Biochemist: A glutamine just past a cysteine, on one strand of the target, is touched by every CDR loop of the starting nanobody. The target is a lytic polysaccharide monooxygenase from Pseudomonadota, possibly a single domain of it.

Target: KIPVRADSIQIFKWEYSAVHATRRWNYFITRSGWDPAKPLTRAQFDEKPFCTIQNDGQPYWKFNLKPAQPTIHQCQLPDRTGYQVILAVWEVADTQMGFYQIVDTHFTDTKGSPVMSPF

Starting nanobody: QVQLQESGGGLVQPGGSLRLSCAASGSGITVNGWGWYRQAPGKQRELVAAISRRGSAIYADSVKGRFTISRDNAKNTVYLQMNSLKPEDTAVYYCTAQIKEDNIQYWGQGTQVTVSS

Folding the sequences together gives this model.
């Protein structure tokens, strides 16, 4: 589990093996009352992302840009305590495919990891 | 609907100081985290500083001790105080705001900072 600090800006770093034109990145987190003893299904996550980053050429439908390598995002983490899972989703623009990564975290009141790499 | 407006850029001699400001406008918005990025010609955009909802700040190693990020929630404004400026700090500086109501990160149009003798 990666330690994270409450009320922190978390740095997410993407290092791609192959760069694709991108629609957006969405970051979801488990519901504050989720049950880690049950299967990790989509229902265990908040329905809406806590952070969405669209590609630099907004609106994305006018600009179909490949992201920088590496891609660095900063996101304010929502209020949580204890064990939480972050679901990071990279939506590629030229297919219906997305790339998904799961990050196990532990929310603390001490200094956490400043960088997460979902890949 | 949400717009970010940067100000405070300009030409400054090495060793000088500038203060950048960025205000978020829009009805009923709350800013979670703010950030400052910069992009020099021929380089990729890099994170300079970020500040959390309650004021915790992070900095790129290249600016630690010289730059200070701060926020004024009543004005929905973020600041970047840049001291001891170096030619290497020359770039277009962009502010970002992650809006609580839609969780989308918005970007300003950028302001030029040029450090040259």
């Amino acid at each position: 589990k990666i330690p994270v600090r409450a009320d922190s800006i978390q740095i997410f770093k993407w290092e791609y093996s192959a760069v694709h034109a991108t629609r957006r990145w969405n970051y979801f987190i488990t519901r504050s009352g989720w049950d880690p003893a049950k299967p990790l299904t989509r229902a265990q996550f908040d329905e809406k992302p806590f952070c969405t980053i669209q590609n630099d050429g907004q609106p994305y439908w006018k600009f179909n840009l490949k992201p920088a390598q590496p891609t660095i995002h900063q996101c304010q983490l929502p209020d949580r305590t204890g064990y939480q899972v972050i679901l990071a989703v990279w939506e590629v623009a030229d297919t219906q495919m997305g790339f998904y990564q799961i990050v196990d975290t532990h929310f603390t009141d001490t200094k956490g990891s400043p960088v997460m790499s979902p890949f | 609907q949400v717009q970010l407006q940067e100000s405070g850029g300009g030409l400054v001699q090495p060793g000088g100081s500038l203060r950048l400001s960025c205000a978020a406008s829009g009805s009923g918005i709350t800013v979670n985290g703010w950030g400052w990025y910069r992009q020099a010609p021929g380089k990729q955009r890099e994170l300079v500083a970020a500040i959390s909802r309650r004021g915790s700040a992070i900095y790129a190693d290249s600016v630690k001790g010289r730059f200070t990020i701060s926020r004024d929630n009543a004005k929905n404004t973020v600041y970047l105080q840049m001291n001891s400026l170096k030619p290497e700090d020359t770039a277009v500086y962009y502010c970002t705001a992650q809006i609580k109501e839609d969780n989308i990160q918005y970007w300003g149009q950028g302001t030029q900072v040029t450090v040259s003798s």

Numbering is sequential along each chain, with no antibody scheme, so that glutamine is Gln76. What are the comparisons based on?

Structural biologist: All structures and effects on binding are computed predictions, not measurements. Each mutant is built on the running best and compared with it.

Biochemist: What does Ile51→Leu do in the nanobody's CDR2?

Structural biologist: It ranks worse. Either side chain only grazes target Ile9. Nearby, binder Ser52 and Arg54 lose hydrogen bonds to target Asp7, while binder Arg53 gains a salt bridge to it. That exchange doesn't clearly explain the drop.

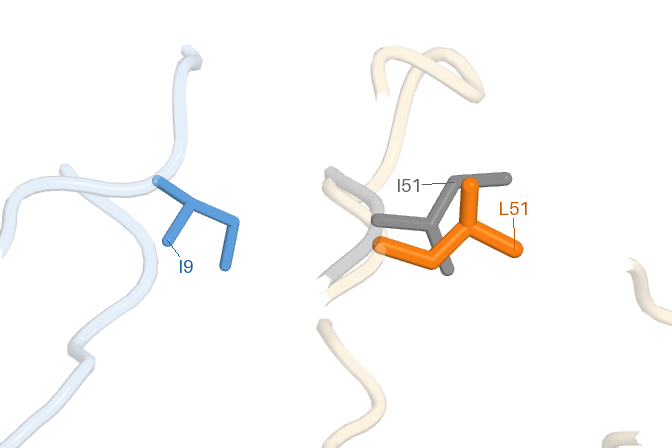
Ile51→Leu beside target Ile9, with the old side chain gray, the new one orange and target residues blue. Each close-up shows one of several predicted models, with close polar atoms joined by dashes; the text goes by what most predictions agree on, which may be fewer bonds.

Biochemist: And Gly33→Phe, in CDR1?

Structural biologist: Predicted binding is greatly reduced, and no reliable pose emerges. The glycine lies close to target Ile9 and Gln76, probably with too little room for an aromatic ring.

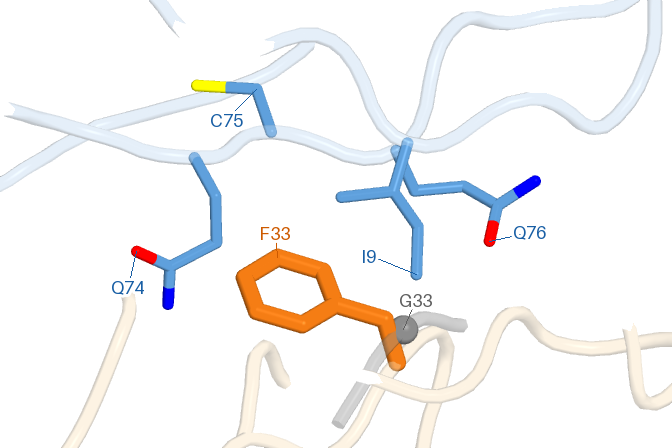
Gly33→Phe with target Ile9, Gln74, Cys75 and Gln76.

Biochemist: What about Ser52→Leu in CDR2 with Ile104→Trp in CDR3?

Structural biologist: The pair ranks far lower, without a dependable pose. Binder Ser52 hydrogen-bonds to target Asp7 and rests against Ser8 and Ile9, while binder Ile104 lies on target Thr52. Both changes add bulk, and either could be responsible.

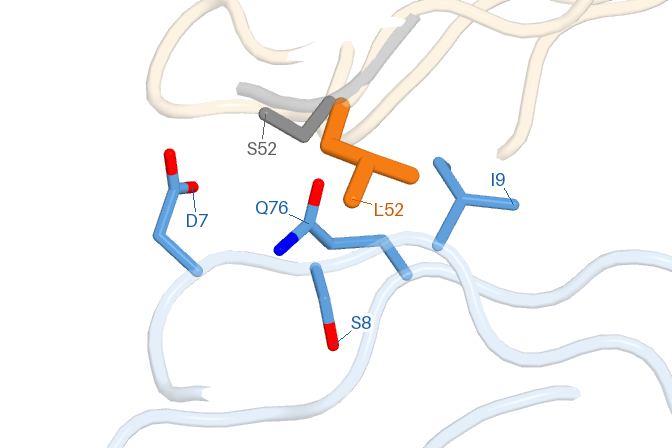
Ser52→Leu, overlaid on the earlier pose, with target Asp7, Ser8, Ile9 and Gln76.

Biochemist: Trp34→Met, at the end of CDR1?

Structural biologist: Predicted affinity rises, making this the running best. Both residues barely reach target Gln74, but the backbone of binder Gly33 gains a hydrogen bond to target Gln76, so a smaller neighbor may let the loop settle. The Ser52 and Arg54 bonds to target Asp7 disappear here too, suggesting they are dispensable.

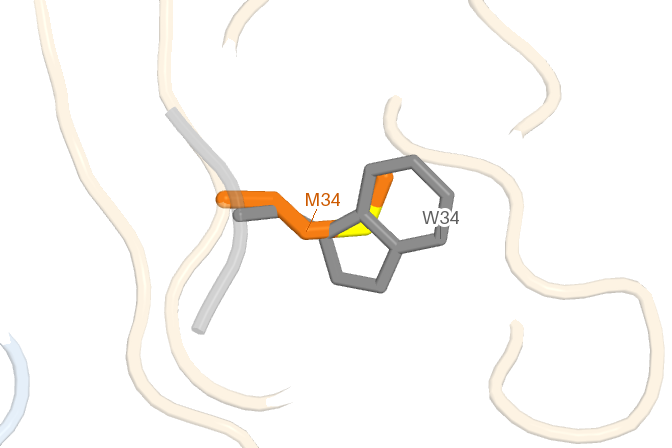
Trp34→Met, with no target residue near enough to draw.

Biochemist: How does Gln105→Tyr in CDR3 fare?

Structural biologist: It is predicted to be deleterious. Tyrosine keeps the glutamine's backbone pairing with target Thr52, its packing on Ile53 and its bond to the Gln74 backbone, and adds contacts with Cys51 and Gln74. Binder Ile104 slips off target Gln54, but the contacts offer no clear cause.

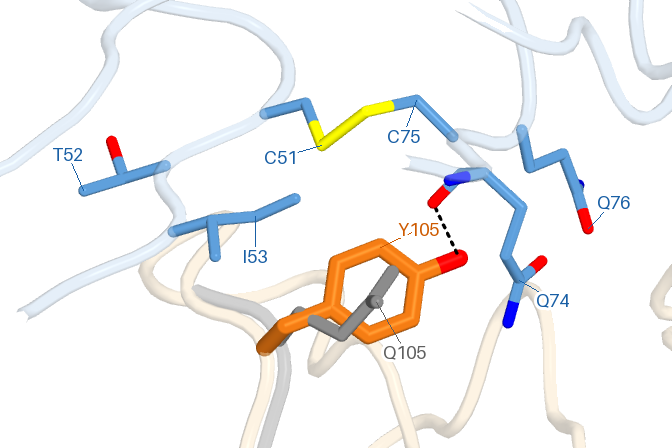
Gln105→Tyr along target Cys51 to Ile53 and Gln74 to Gln76.

Biochemist: Suppose Arg53→Lys in CDR2 comes with Asn103→Gly in CDR3.

Structural biologist: That mutant ranks better, and both changes carry forward. Lysine preserves the positive charge and the backbone bond to target Gln76. Glycine gives up the asparagine's contacts with target Pro49 and Phe50 but still pairs with the Thr52 backbone, and binder Gln105 gains packing on target Cys51. A more flexible turn might help, though neither change is tested alone.

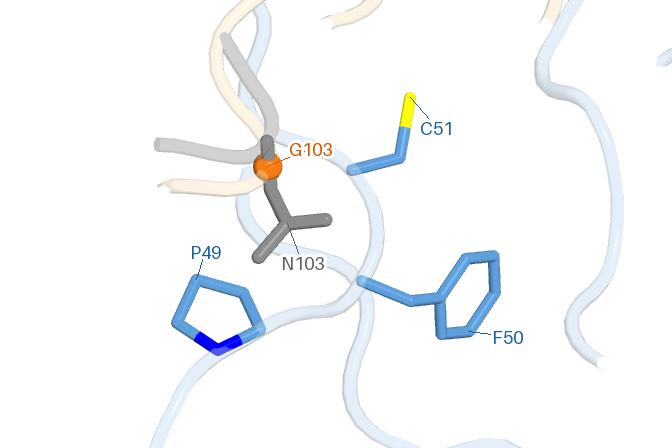
Asn103→Gly beside target Pro49, Phe50 and Cys51.

Biochemist: Tyr59→Phe, at the far end of CDR2?

Structural biologist: Predicted binding is essentially unchanged, so tyrosine stays. Neither ring touches the target consistently, leaving the hydroxyl with no evident role at the interface.

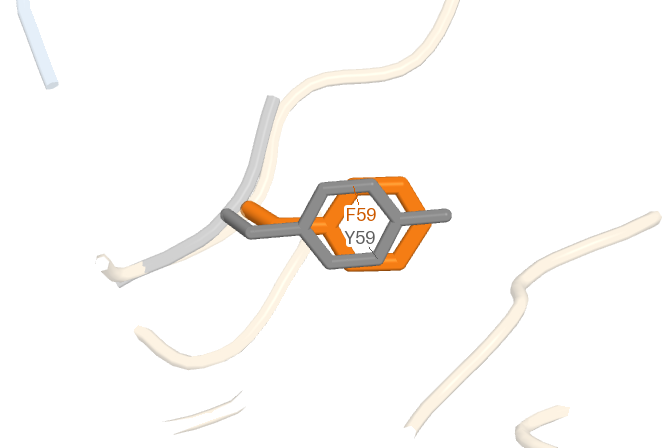
Tyr59→Phe, with no target residue within drawing range.

Biochemist: What happens with Gly103→Asn and Gln105→Pro?

Structural biologist: Predicted affinity falls sharply, and the pose becomes uncertain. Both binder positions pair with the backbone of target Thr52. Earlier designs accommodate Asn103, so I suspect the proline, which lacks the amide hydrogen used in strand pairing.

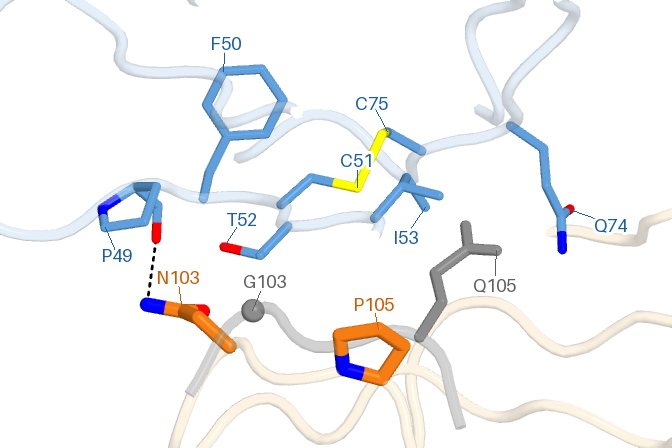
Gly103→Asn and Gln105→Pro with target Pro49 to Ile53, Gln74 and Cys75.

Biochemist: Take Gly33→Lys, Ser52→Arg, Arg54→Met and Gly103→Glu together.

Structural biologist: They rank much worse, with no trustworthy pose. Long, charged side chains replace small residues next to target Gln76, Ile9 and Thr52, and a positive charge beside target Asp7 is removed. Crowding is plausible, but no single change can be blamed.

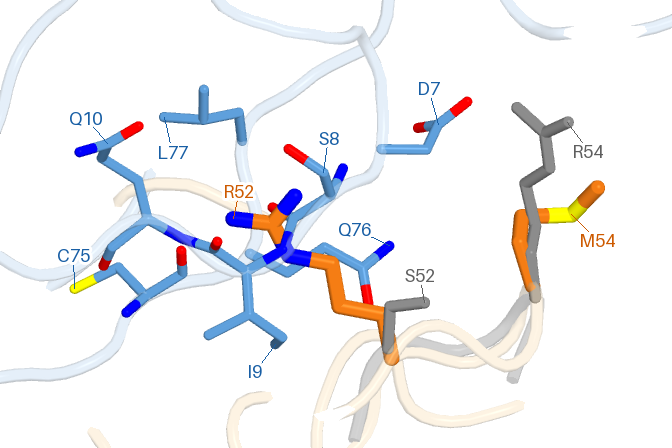
Ser52→Arg and Arg54→Met, overlaid on the earlier pose, near target Asp7 to Gln10 and Cys75 to Leu77.

Biochemist: Ile58→Val, in CDR2?

Structural biologist: It is predicted to be neutral and isn't kept. Valine, a methyl group shorter, holds on to target Ile9 but loses Ile11. Contacts gained elsewhere, including a backbone bond from binder Glu101 to target Lys48, may compensate.

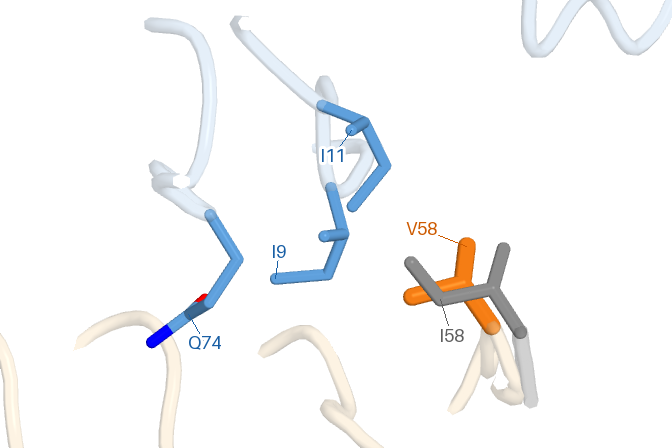
Ile58→Val with target Ile9, Ile11 and Gln74.

Biochemist: And Asn32→Gln in CDR1 with Arg54→Gln in CDR2?

Structural biologist: The mutant ranks about level, so the running best stands. Binder position 32 still leans on target Gln76. The new glutamine at binder position 54 stays against target Asp7 and adds a hydrogen bond to Gln76, so a positive charge there seems unnecessary.

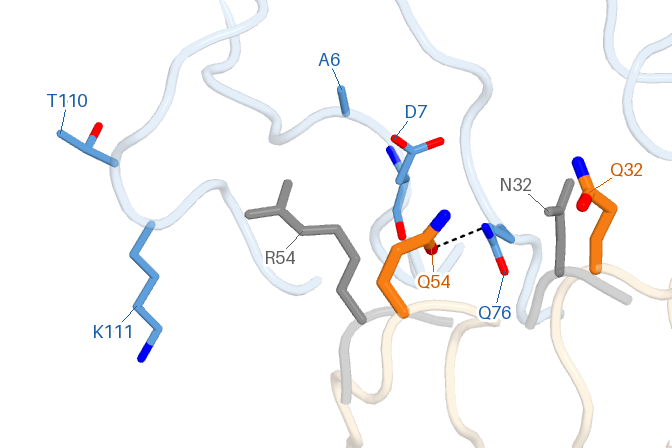
Arg54→Gln and Asn32→Gln with target Ala6, Asp7, Gln76, Thr110 and Lys111.

Biochemist: What of Ser52→Thr, Gln98→Lys, Glu101→Asp and Gln105→Met?

Structural biologist: Predicted binding is severely reduced, with no convincing pose. Binder Gln98, in CDR3, bridges two target strands by hydrogen-bonding to the backbone at Phe50 and Gln76 while packing on Cys51 and Cys75. Lysine cannot reproduce an amide's donor and acceptor pattern, although the other changes could also contribute.

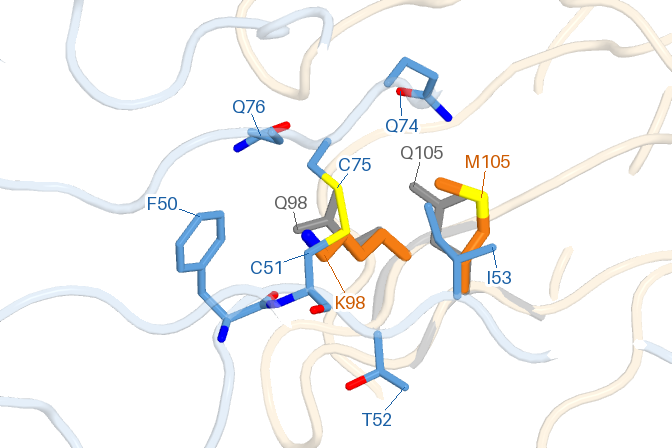
Gln105→Met and Gln98→Lys, overlaid on the earlier pose, with target Phe50 to Ile53 and Gln74 to Gln76.

Biochemist: Arg54→Phe with Gln98→Tyr?

Structural biologist: This ranks far lower, and the complex has no settled pose. One ring replaces the arginine beside target Asp7, and the other replaces the bridging amide. A second setback involving binder Gln98 suggests it matters, without isolating it.

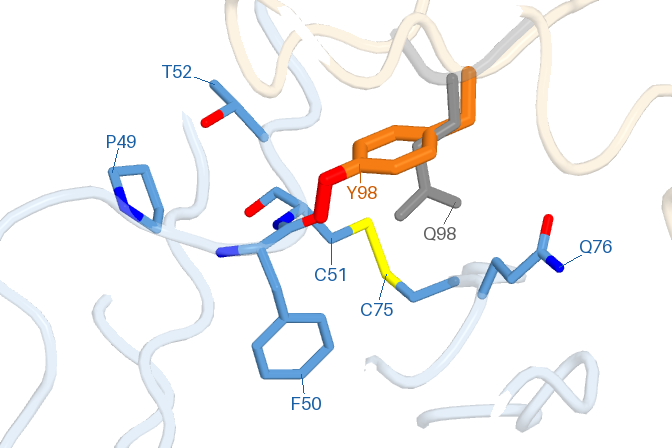
Gln98→Tyr with target Pro49 to Thr52, Cys75 and Gln76.

Biochemist: How about Asn32→Ser and Ile104→Leu?

Structural biologist: Predicted affinity falls. Serine still touches target Gln76, and leucine keeps target Thr52 while reaching target Gln54. Isoleucine's branching may suit a strand better, but the contacts don't account for the result, and the changes aren't separated.

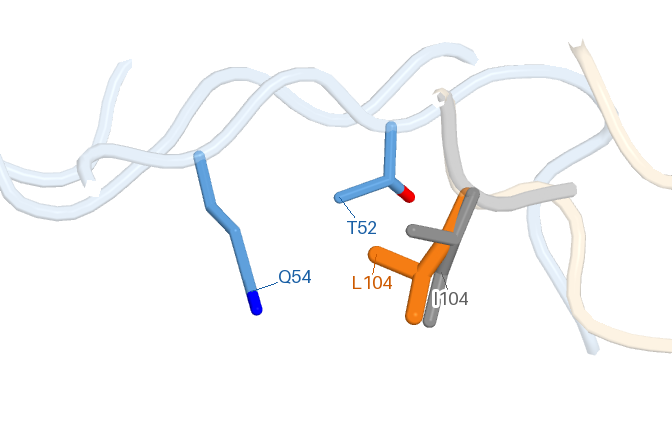
Ile104→Leu with target Thr52 and Gln54.

Biochemist: Gln105→Met by itself?

Structural biologist: Predicted binding is about the same, and glutamine stays. Methionine keeps the backbone pairing with target Thr52 and packs on Ile53 and Gln74, though it loses the bond to the Gln74 backbone. A flexible, unbranched side chain seems sufficient, so this change alone is unlikely to explain the earlier mutant containing it.

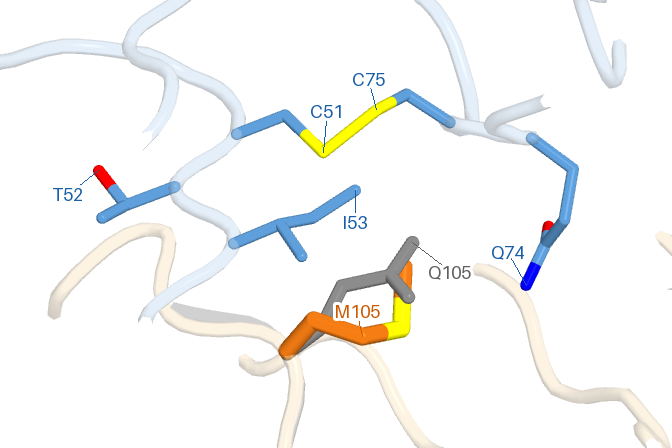
Gln105→Met with target Cys51 to Ile53, Gln74 and Cys75.

Biochemist: What about combining Asn32→Leu, Gly33→Ser, Ile58→Val and Tyr59→Phe?

Structural biologist: The set is predicted to be beneficial and becomes the running best. Binder Leu32 packs on target Gln76, while Ser33 keeps the backbone bond to that residue and adds a hydrogen bond to target Gln74. Binder Val58 now touches target Phe119 as well as Ile9. Binder Phe59 packs on target Met116 and pairs its backbone with Ser117 and Phe119, engaging the target's C-terminal stretch. The valine and phenylalanine are each neutral alone, so the gain may come from CDR1 or from the combination.

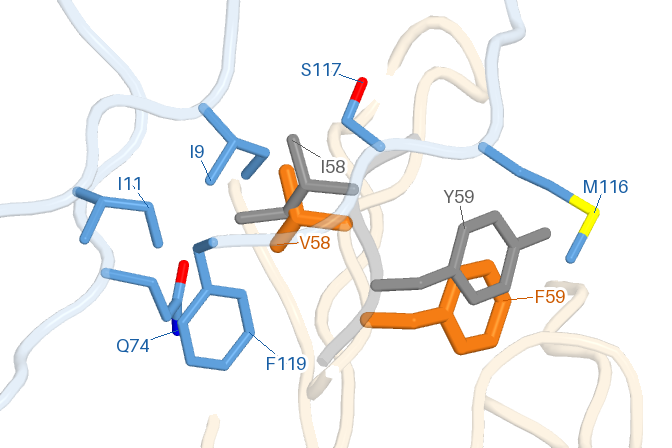
Ile58→Val and Tyr59→Phe with target Ile9, Ile11, Gln74, Met116, Ser117 and Phe119.

Biochemist: And Ser52→Thr, Arg54→Glu, Ser56→Asn and Glu101→Gln?

Structural biologist: They rank far worse, leaving no credible pose. Binder Ser52 and Ser56 fit against target Ile9 and Pro114, where larger residues may crowd, and glutamate at binder position 54 could repel target Asp7. Binder Glu101 only brushes target Lys48. The individual effects remain unresolved.

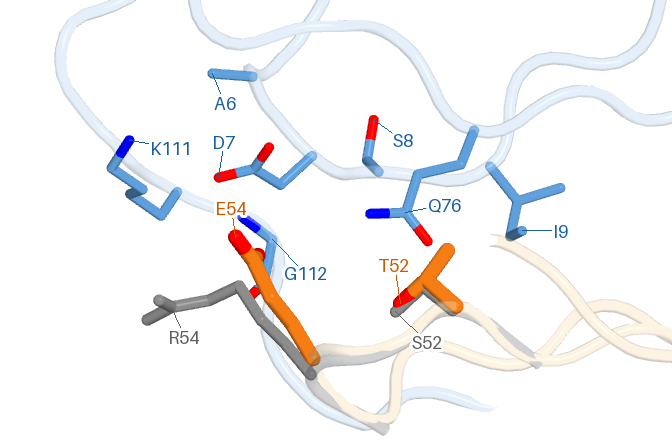
Ser52→Thr and Arg54→Glu, overlaid on the earlier pose, near target Ala6 to Ile9, Gln76, Lys111 and Gly112.

Biochemist: Which design comes out best overall?

Structural biologist: The one carrying Asn32→Leu, Gly33→Ser, Trp34→Met, Arg53→Lys, Ile58→Val, Tyr59→Phe and Asn103→Gly. It ranks far higher than the start, with a confidently predicted interface.

Final nanobody: QVQLQESGGGLVQPGGSLRLSCAASGSGITVLSMGWYRQAPGKQRELVAAISKRGSAVFADSVKGRFTISRDNAKNTVYLQMNSLKPEDTAVYYCTAQIKEDGIQYWGQGTQVTVSS

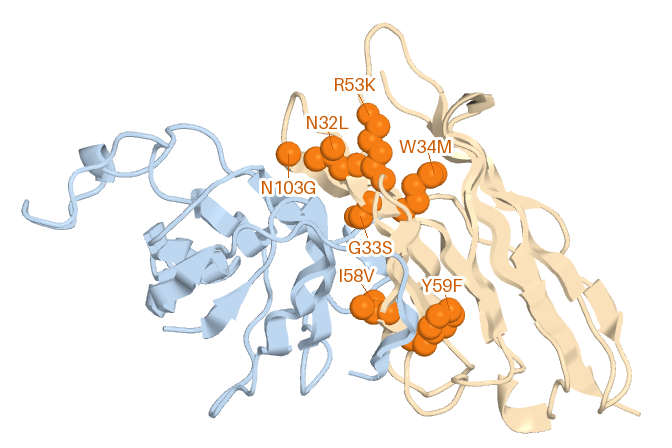
The final complex, with the target pale blue, the binder pale orange and side chains that differ from the start as orange spheres.

Biochemist: So what does this target want from a binder?

Structural biologist: The predictions favor backbone pairing on two fronts: binder Gly103 and Gln105 with target Thr52, and binder Ala57 and Phe59 with target Val115, Ser117 and Phe119. Target Gln74 and Gln76 receive hydrogen bonds from a small residue at binder position 33, the backbone at 53, and glutamines at 98 and 105. Methionine also serves at 105, and is preferred to tryptophan at 34.

Hydrophobic side chains at binder positions 47, 58 and 59 cover target Ile9, Met116 and Phe119. The framework helps too, with binder Arg45 forming a salt bridge to target Asp56.

The predictions disfavor phenylalanine at binder position 33, leucine at 51 and tyrosine at 105. Proline at 105, enlarging Ser52 and replacing Gln98 also look best avoided, though that evidence comes only from combined changes.